# Shaping a nanobody against a DUF4440 protein

The target is a DUF4440 domain-containing protein from Burkholderiaceae, and the sequence used may be one domain of it. Its binding site is built mostly from strands, with adjoining loops and a stretch of helix, and mixes hydrophobic and polar side chains.

Target sequence: MNEADVQQEVIRLEQARCRALIEADIGSLEKLVSDDVVHVHANGKTDDKAAYLSMVEKQIRFLEASRQELDVRVYGDAAIATGRLDQVIELKQTAQRINMHVMTTQVWVKRDAIWQQVSQSQCQIGGFDLDTQLVGNPRH

Starting nanobody (VHH): QVQLVESGGGLVRTGGSLRLSCAASGSTSIDDITKWYRQAPGLQREWIATILGDRYPFYASSVEGRFTGSRENEETVYLYLNNLEPEDTAVYYCEVVTEKTNRAYWGQGTQVTVSS

Predicted starting complex, target first:
Amino acid sequence: MNEADVQQEVIRLEQARCRALIEADIGSLEKLVSDDVVHVHANGKTDDKAAYLSMVEKQIRFLEASRQELDVRVYGDAAIATGRLDQVIELKQTAQRINMHVMTTQVWVKRDAIWQQVSQSQCQIGGFDLDTQLVGNPRH
Amino acid sequence: QVQLVESGGGLVRTGGSLRLSCAASGSTSIDDITKWYRQAPGLQREWIATILGDRYPFYASSVEGRFTGSRENEETVYLYLNNLEPEDTAVYYCEVVTEKTNRAYWGQGTQVTVSS
Repeated sequence: MNEADVQQEVIRLEQARCRALIEADIGSLEKLVSDDVVHVHANGKTDDKAAYLSMVEKQIRFLEASRQELDVRVYGDAAIATGRLDQVIELKQTAQRINMHVMTTQVWVKRDAIWQQVSQSQCQIGGFDLDTQLVGNPRH
Repeated sequence: QVQLVESGGGLVRTGGSLRLSCAASGSTSIDDITKWYRQAPGLQREWIATILGDRYPFYASSVEGRFTGSRENEETVYLYLNNLEPEDTAVYYCEVVTEKTNRAYWGQGTQVTVSS
């Protein structure tokens, strides 16, 4: 594949990952992220694959997940995808909804002709907004 | 039953830092949800952060980049307040929603005062 073909494939895979989040499609996520994946959060904590899949299954419902633009740079069998990700999430236990606006950097690696995500880091673009929720209120 | 105590407030100059503590005792878990709010005089209570378990912090726009929440253990969550401004002056509250029973508990609040 030439560089442009790799760029389009990585974009397609990231879009599939976003759809899998919205659908809570654990099977697709298992194929898209590598067994050695690391997701880094703003507080310095990391998720391995099991923690990432458990989060989607048990803790966070993704109501929206969309890419504005995704810049993909190709380095042989590795690709670095950088771009804005907008999400609406719901915390399953409390029903709190949060509008998330983040900049992400991801690393995708081709192994045995298969591209998988091996890393993701994200940071907030500004702050998040509380959305449509009846927030638990201490007055009660 | 859970008992909840906020602490760590005080008087600090503009640009200063504080560490707030939300200490919960009783039937608590590493997977509990801790939410932080603040209320300045004459204003409505403002959501400022949610820490889901120990891994997933979410920050409001008014505090993003300056405040950091982290779970120390099953009982205690910290909120680190950095680069404080006079506008951050408020009573700070934590709310803990327990993972196992889905009950919400609140503390009495801790006063933060930022002088110029």

Residues are numbered sequentially along each chain, not by an antibody scheme. Every structure and outcome here is computed, and none has been measured. In each round, a script mutates the baseline, meaning the best design so far, and the variant is compared with it.

## Round 1

What does T50→I/L52→Y do in the binder's CDR2?

Result: Predicted affinity is far lower. In the baseline, binder T50 hydrogen-bonds to target Q96, and binder L52 rests against target I60. Isoleucine has no hydroxyl for that bond, and tyrosine needs more room than leucine. Either change could explain why the variant finds no reliable pose.

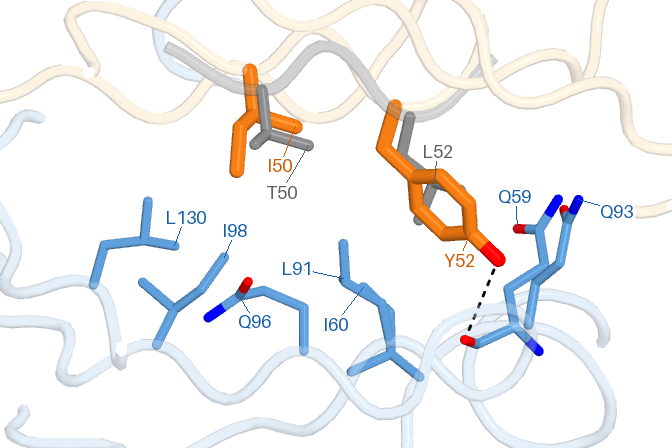
Binder T50→I/L52→Y near target Q59, I60 and Q96, with old side chains gray, new ones orange and target residues blue. Here and below, any dashes link polar atoms that lie close in one sampled model; only those that persist from model to model count as bonds in the text.

## Round 2

How does the binder respond to D54→N/Y56→V, also in CDR2?

Result: It underperforms badly in silico. Binder D54 hydrogen-bonds through its backbone to target N43, while Y56 lies against target H41, D47 and M55 and hydrogen-bonds to D47. Asparagine could keep a backbone bond, but valine lacks tyrosine's reach and hydroxyl. Position 56 is thus the likelier cause of the uncertain docking, though the mutations are not separated.

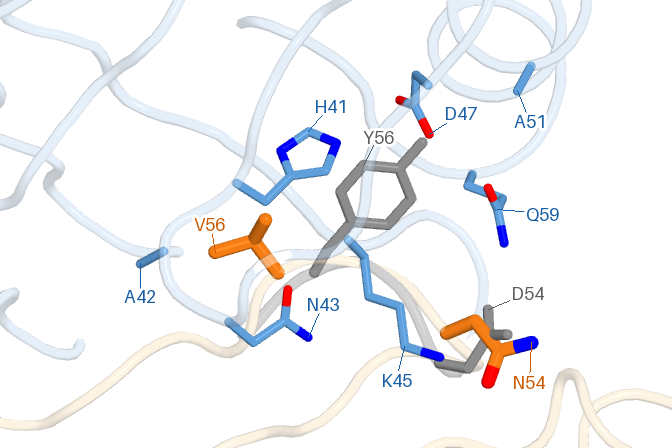
Binder D54→N/Y56→V laid onto the earlier pose, near target H41, N43, K45 and D47.

## Round 3

What happens with the CDR2 mutation L52→F alone?

Result: It is expected to reduce affinity sharply. The binder's leucine fits against target I60, whereas the phenylalanine variant has no dependable pose. Both residues are hydrophobic, so shape probably matters here, and a rigid ring may also have hurt in round 1.

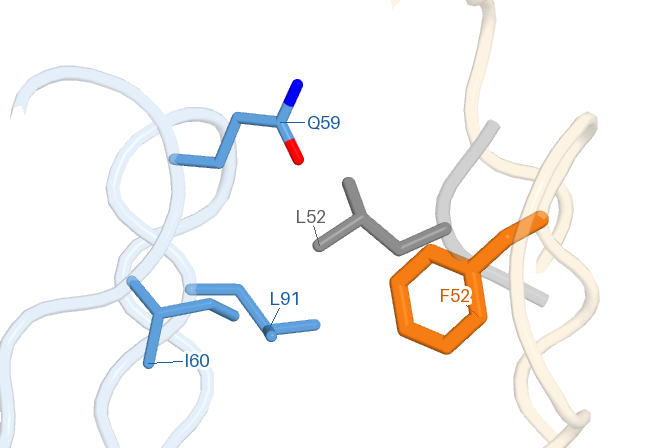
Binder L52→F beside target Q59, I60 and L91.

## Round 4

Where does F58→Q/E99→L, spanning CDR2 and CDR3, leave the binder?

Result: Predicted affinity falls steeply. Binder F58 sits in a hydrophobic patch of target I89, L91, I98, M100 and F128, and binder E99 makes a backbone hydrogen bond to target Q93. The variant cannot be placed with confidence. A polar amide in that greasy patch is a plausible cause, although E99→L may contribute.

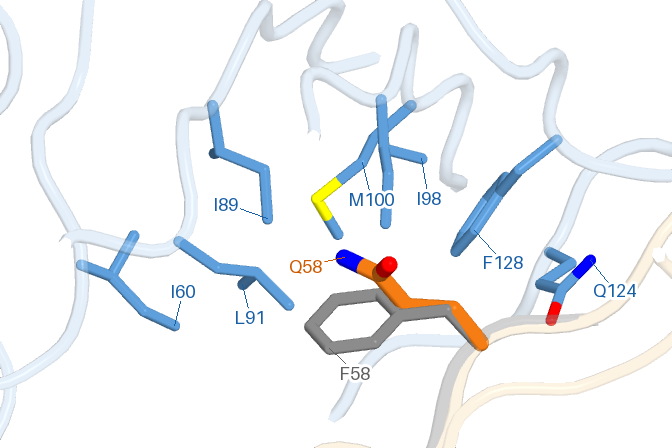
Binder F58→Q laid onto the earlier pose, among target I89, L91, I98, M100 and F128.

## Round 5

What follows from K35→T in CDR1?

Result: The variant outperforms the baseline in silico and replaces it. The binder's lysine leans on target T94 and Q96, whereas threonine hydrogen-bonds to Q96. A short side chain with a well-placed hydroxyl seems to suit this polar spot better than a long, flexible, charged one.

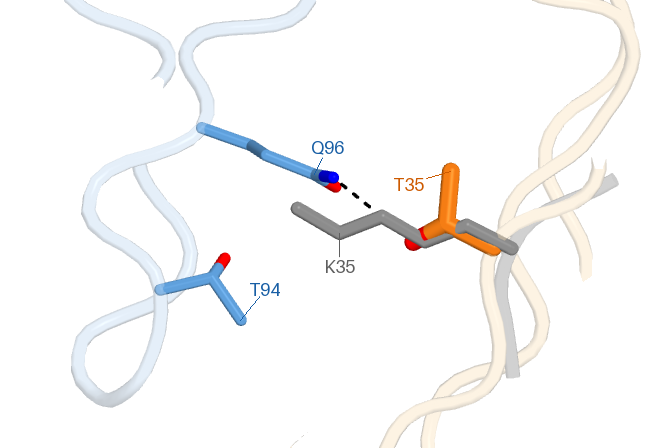
Binder K35→T beside target T94 and Q96.

## Round 6

And if the same position changes again, with T35→P?

Result: Predicted affinity is much lower. Proline cannot make the binder threonine's hydrogen bond to target Q96, and no credible pose emerges. Lysine docks without that bond, so proline probably does further harm by restricting the backbone and removing its amide hydrogen.

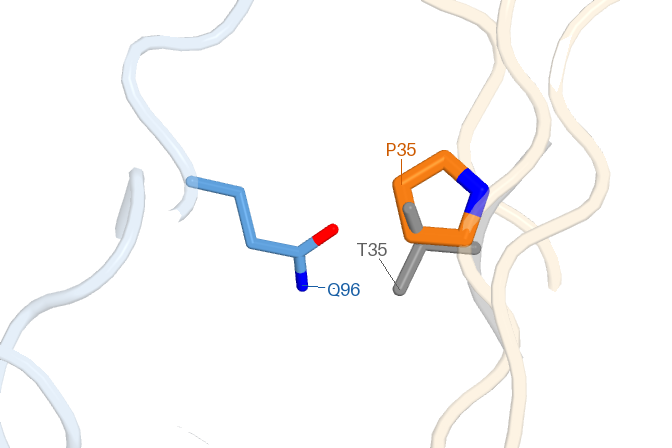
Binder T35→P beside target Q96.

## Round 7

What is the effect of F58→W/V97→N, in CDR2 and CDR3?

Result: The pair is expected to enhance affinity and joins T35 in the baseline. Binder W58 keeps phenylalanine's hydrophobic partners and also reaches target I60. Where binder V97 touched only target T94, N97 adds packing and a backbone hydrogen bond with Q93.

Elsewhere, binder I33 gains contact with target L91 and Q93, and binder D54 with target K45. Binder Y56 and Y59 lose packing on target D47 and Q124, respectively. Fuller coverage of the patch and a closer fit to the Q93 loop may both help, but neither mutation is tested alone.

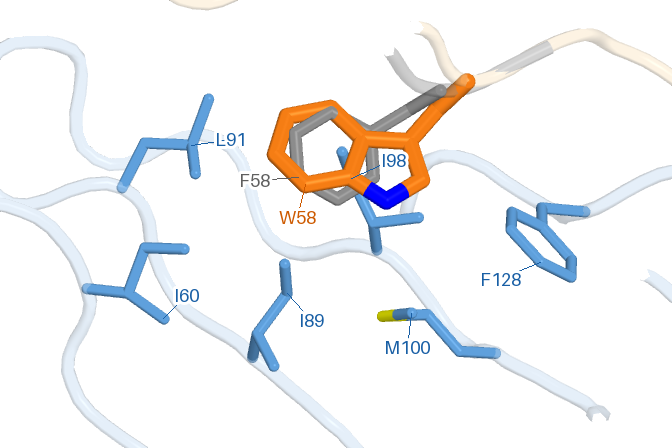
Binder F58→W among target I60, I89, L91, I98, M100 and F128.

## Round 8

Does A104→S in CDR3 make a difference?

Result: Predicted affinity is about the same, so the baseline keeps alanine. That residue has no lasting contact with the target, and serine only grazes target P138. Binder N97 and N102 gain hydrogen bonds to target Q93, while binder D54 loses packing on target K45. Position 104 seems too peripheral for this small change to matter.

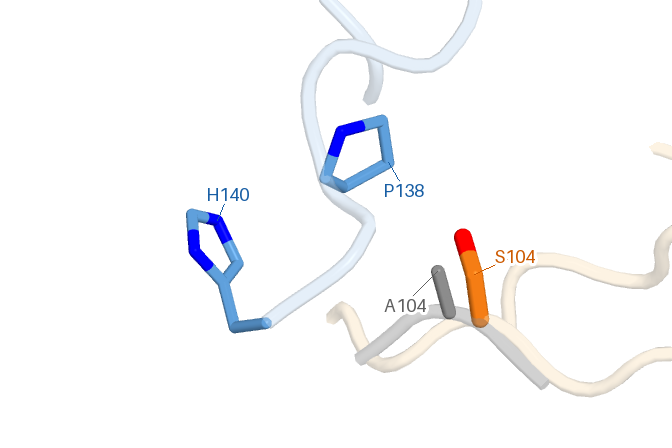
Binder A104→S near target P138 and H140.

## Round 9

What comes of R55→E in CDR2?

Result: The variant underperforms by a wide margin in silico. Binder R55 lies along target H41 and K45 and forms a salt bridge with target D47. Glutamate would face that aspartate with a like charge, which probably explains why no stable docking is found.

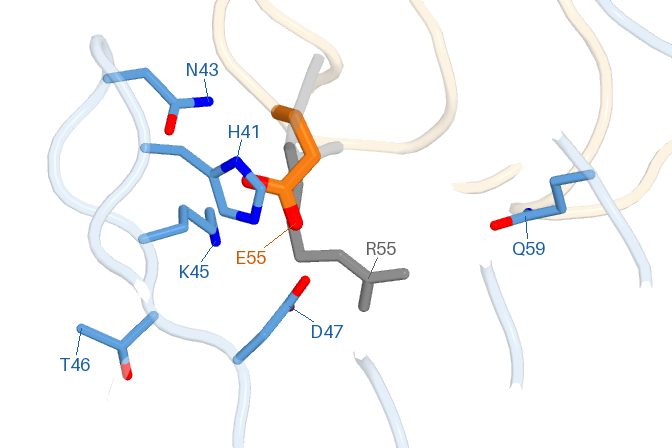
Binder R55→E laid onto the earlier pose, near target H41, K45, T46 and D47.

## Round 10

How does L52→V/N97→I, in CDR2 and CDR3, fare?

Result: A large drop in affinity is predicted. Binder L52 now contacts target Q59 and I60, and binder N97 sits against target Q93 and T94. Valine may be too short to stand in for leucine, while isoleucine brings a hydrophobic group to a polar loop. The pose is unresolved, and the two effects cannot be told apart.

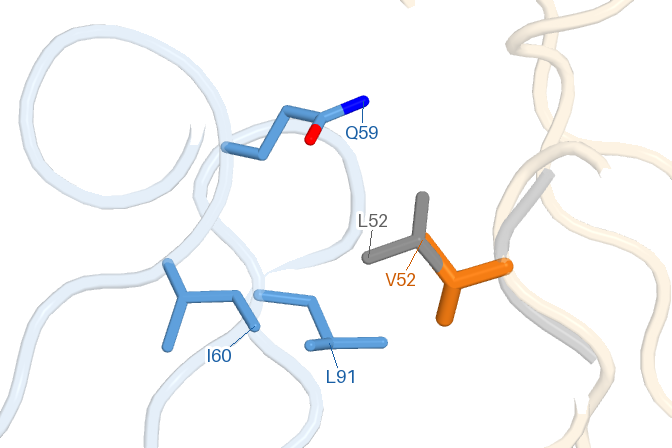
Binder L52→V laid onto the earlier pose, near target Q59, I60 and L91.

## Round 11

What does I33→L do in CDR1?

Result: It is expected to reduce affinity greatly. Binder I33 nestles against target L91, Q93 and T94, and leucine keeps L91 and T94 but loses Q93. The two side chains are isomers, so the branch position may matter, though the lost contact hardly accounts for so large an effect.

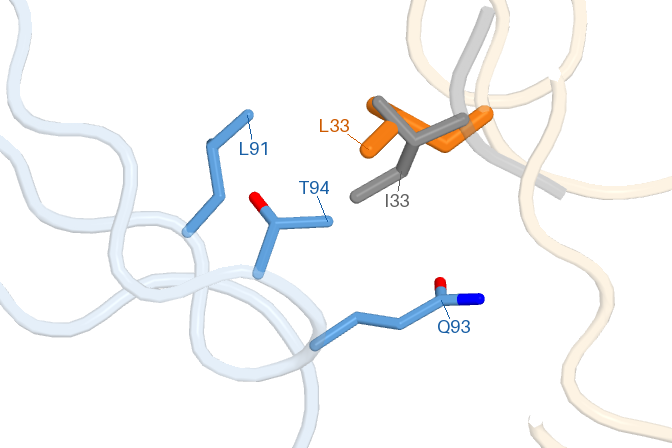
Binder I33→L beside target L91, Q93 and T94.

## Round 12

How does E99→Q in CDR3 compare?

Result: Predicted affinity is far lower. In this baseline the binder's glutamate only brushes target Q93, and glutamine does the same. Farther away, binder D54 loses its packing and salt bridge with target K45. The contacts at position 99 itself do not explain the outcome.

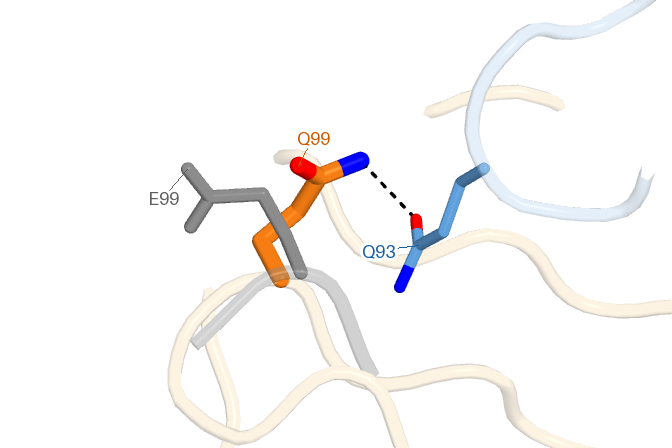
Binder E99→Q near target Q93.

## Round 13

What happens when CDR2 carries Y56→R?

Result: The binder underperforms heavily in silico. Its Y56 rests on target H41 and M55 and hydrogen-bonds to target D47. Arginine could in principle pair with that aspartate, yet no trustworthy pose appears. Together with round 2, this suggests the site favors a flat ring tipped with a hydroxyl.

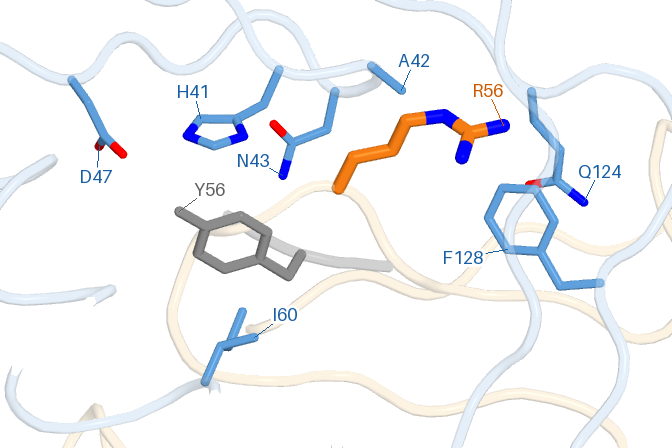
Binder Y56→R laid onto the earlier pose, near target H41, N43 and D47.

## Round 14

What does D31→Y in CDR1 bring?

Result: Predicted affinity is lower. The binder's aspartate and the new tyrosine both just skim target Q59 and Q93, so the added bulk buys no real packing. Losing the negative charge may matter, but the contacts give no clear reason.

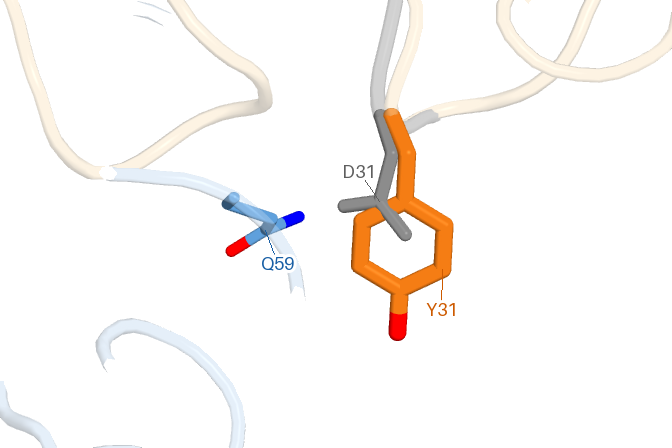
Binder D31→Y near target Q59.

## Round 15

How does the binder take D54→Q/N97→H, in CDR2 and CDR3?

Result: The pair is expected to reduce affinity substantially. Binder Q54 keeps the backbone hydrogen bond to target N43 but loses aspartate's packing and salt bridge with target K45. Binder H97 still touches target T94 but lets go of Q93.

Binder I33 also loses target Q93, and binder R55 loses target K45. A new contact between binder framework R45 and target G136 evidently does not compensate. The missing charge and the bulkier ring could each be responsible.

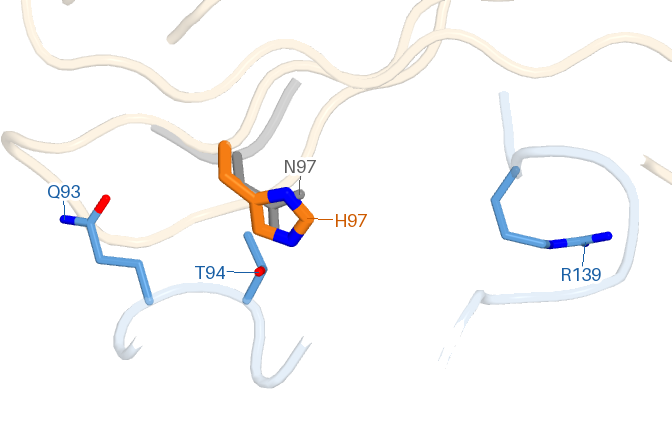
Binder N97→H near target Q93, T94 and R139.

## Round 16

What is the outcome of D31→P/N97→T, in CDR1 and CDR3?

Result: In silico, the variant underperforms severely. Binder P31 loses aspartate's faint contact with target Q59 and Q93. Binder T97 still packs against target Q93 and T94, but without the backbone hydrogen bond, while binder Y59 regains packing on target Q124. Proline may distort CDR1, or threonine's branch may fit poorly, and this round cannot say which.

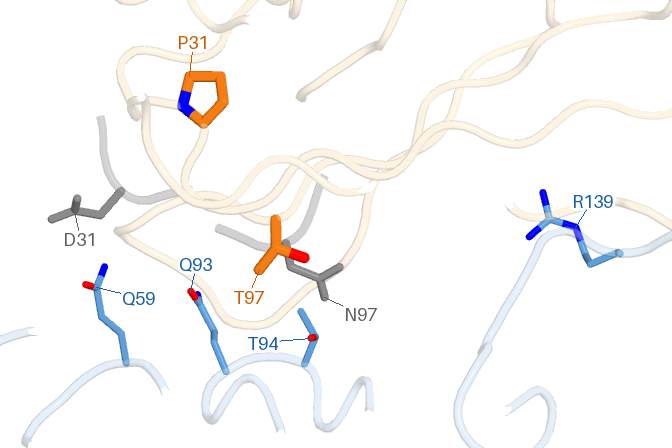
Binder D31→P/N97→T near target Q59, Q93, T94 and R139.

## Round 17

What follows from R55→A/Y59→F in CDR2?

Result: Predicted affinity drops a long way. Binder A55 touches target N43, giving up arginine's salt bridge to target D47 and its packing on H41 and K45. Binder F59 keeps the backbone pairing with target F128 but loses the backbone hydrogen bond to Q124.

The loop's contacts also shift: binder Y56 and W58 meet target N43, while binder I33, L52 and D54 lose their respective holds on target L91, I60 and N43. As in round 9, the arginine appears to anchor CDR2, though Y59→F may share the blame.

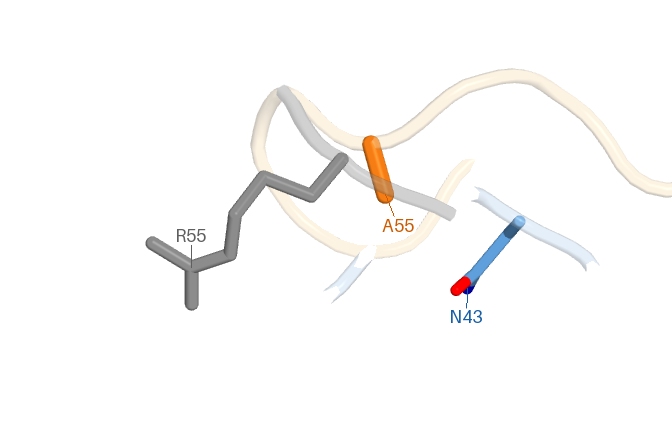
Binder R55→A beside target N43, with the old binder laid onto the new pose.

## Round 18

How does P57→Q/N97→S, in CDR2 and CDR3, turn out?

Result: Predicted affinity is higher, and both mutations enter the baseline. Binder P57 packs against target N43, which glutamine only grazes. Binder S97 trades asparagine's packing and backbone bond for a side-chain hydrogen bond to target Q93. A small, unbranched polar residue may suit that loop, or removing proline may relax CDR2, so neither mutation earns sole credit.

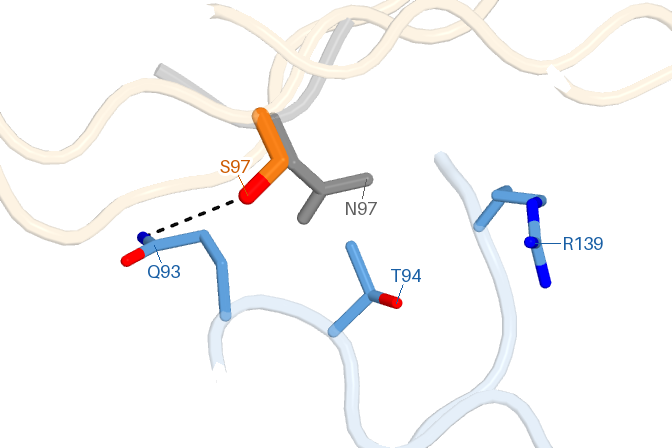
Binder N97→S near target Q93, T94 and R139.

## What this target wants from a binder

The best design comes from round 18. It carries K35→T/P57→Q/F58→W/V97→S relative to the start, far outperforms the start in silico and has a confidently predicted interface.

Final sequence: QVQLVESGGGLVRTGGSLRLSCAASGSTSIDDITTWYRQAPGLQREWIATILGDRYQWYASSVEGRFTGSRENEETVYLYLNNLEPEDTAVYYCEVSTEKTNRAYWGQGTQVTVSS

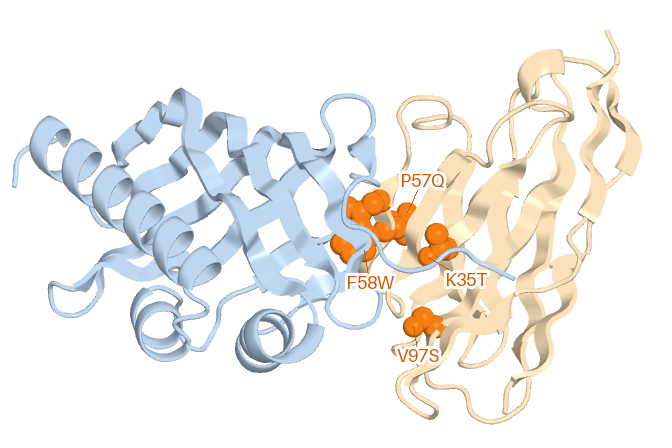
The whole final complex, with the target pale blue, the binder pale orange and side chains that differ from the start as orange spheres.

The predictions favor an interface carried by CDR2. Binder position 58 needs a large aromatic, tryptophan in the best design, for the patch of target I60, I89, L91, I98, M100 and F128. Leucine suits binder position 52 against target Q59 and I60. Binder R55 and Y56 meet target D47 with a positive charge and a hydroxyl, and both rest on target H41. Binder D54 pairs with target K45, while binder Y59 bonds through its backbone to target Q124 and F128.

Along the target's Q93 to Q96 stretch, the models favor small hydroxyl-bearing residues: binder T35 and T50 for Q96, and S97 for Q93, with binder I33 packed alongside. At the edges, binder framework W47, S61 and E64 cover parts of the target from Q124 to L130, and binder E95 and W106 engage target R139.

On the binder, the predictions argue against phenylalanine at 52, proline at 35, glutamate at 55 and arginine at 56, and even against the mild-looking I33→L and E99→Q. Tyrosine at 31 is also disfavored. Glutamine at 58 and isoleucine, histidine or threonine at 97 are suspect too, though each is seen only alongside another mutation.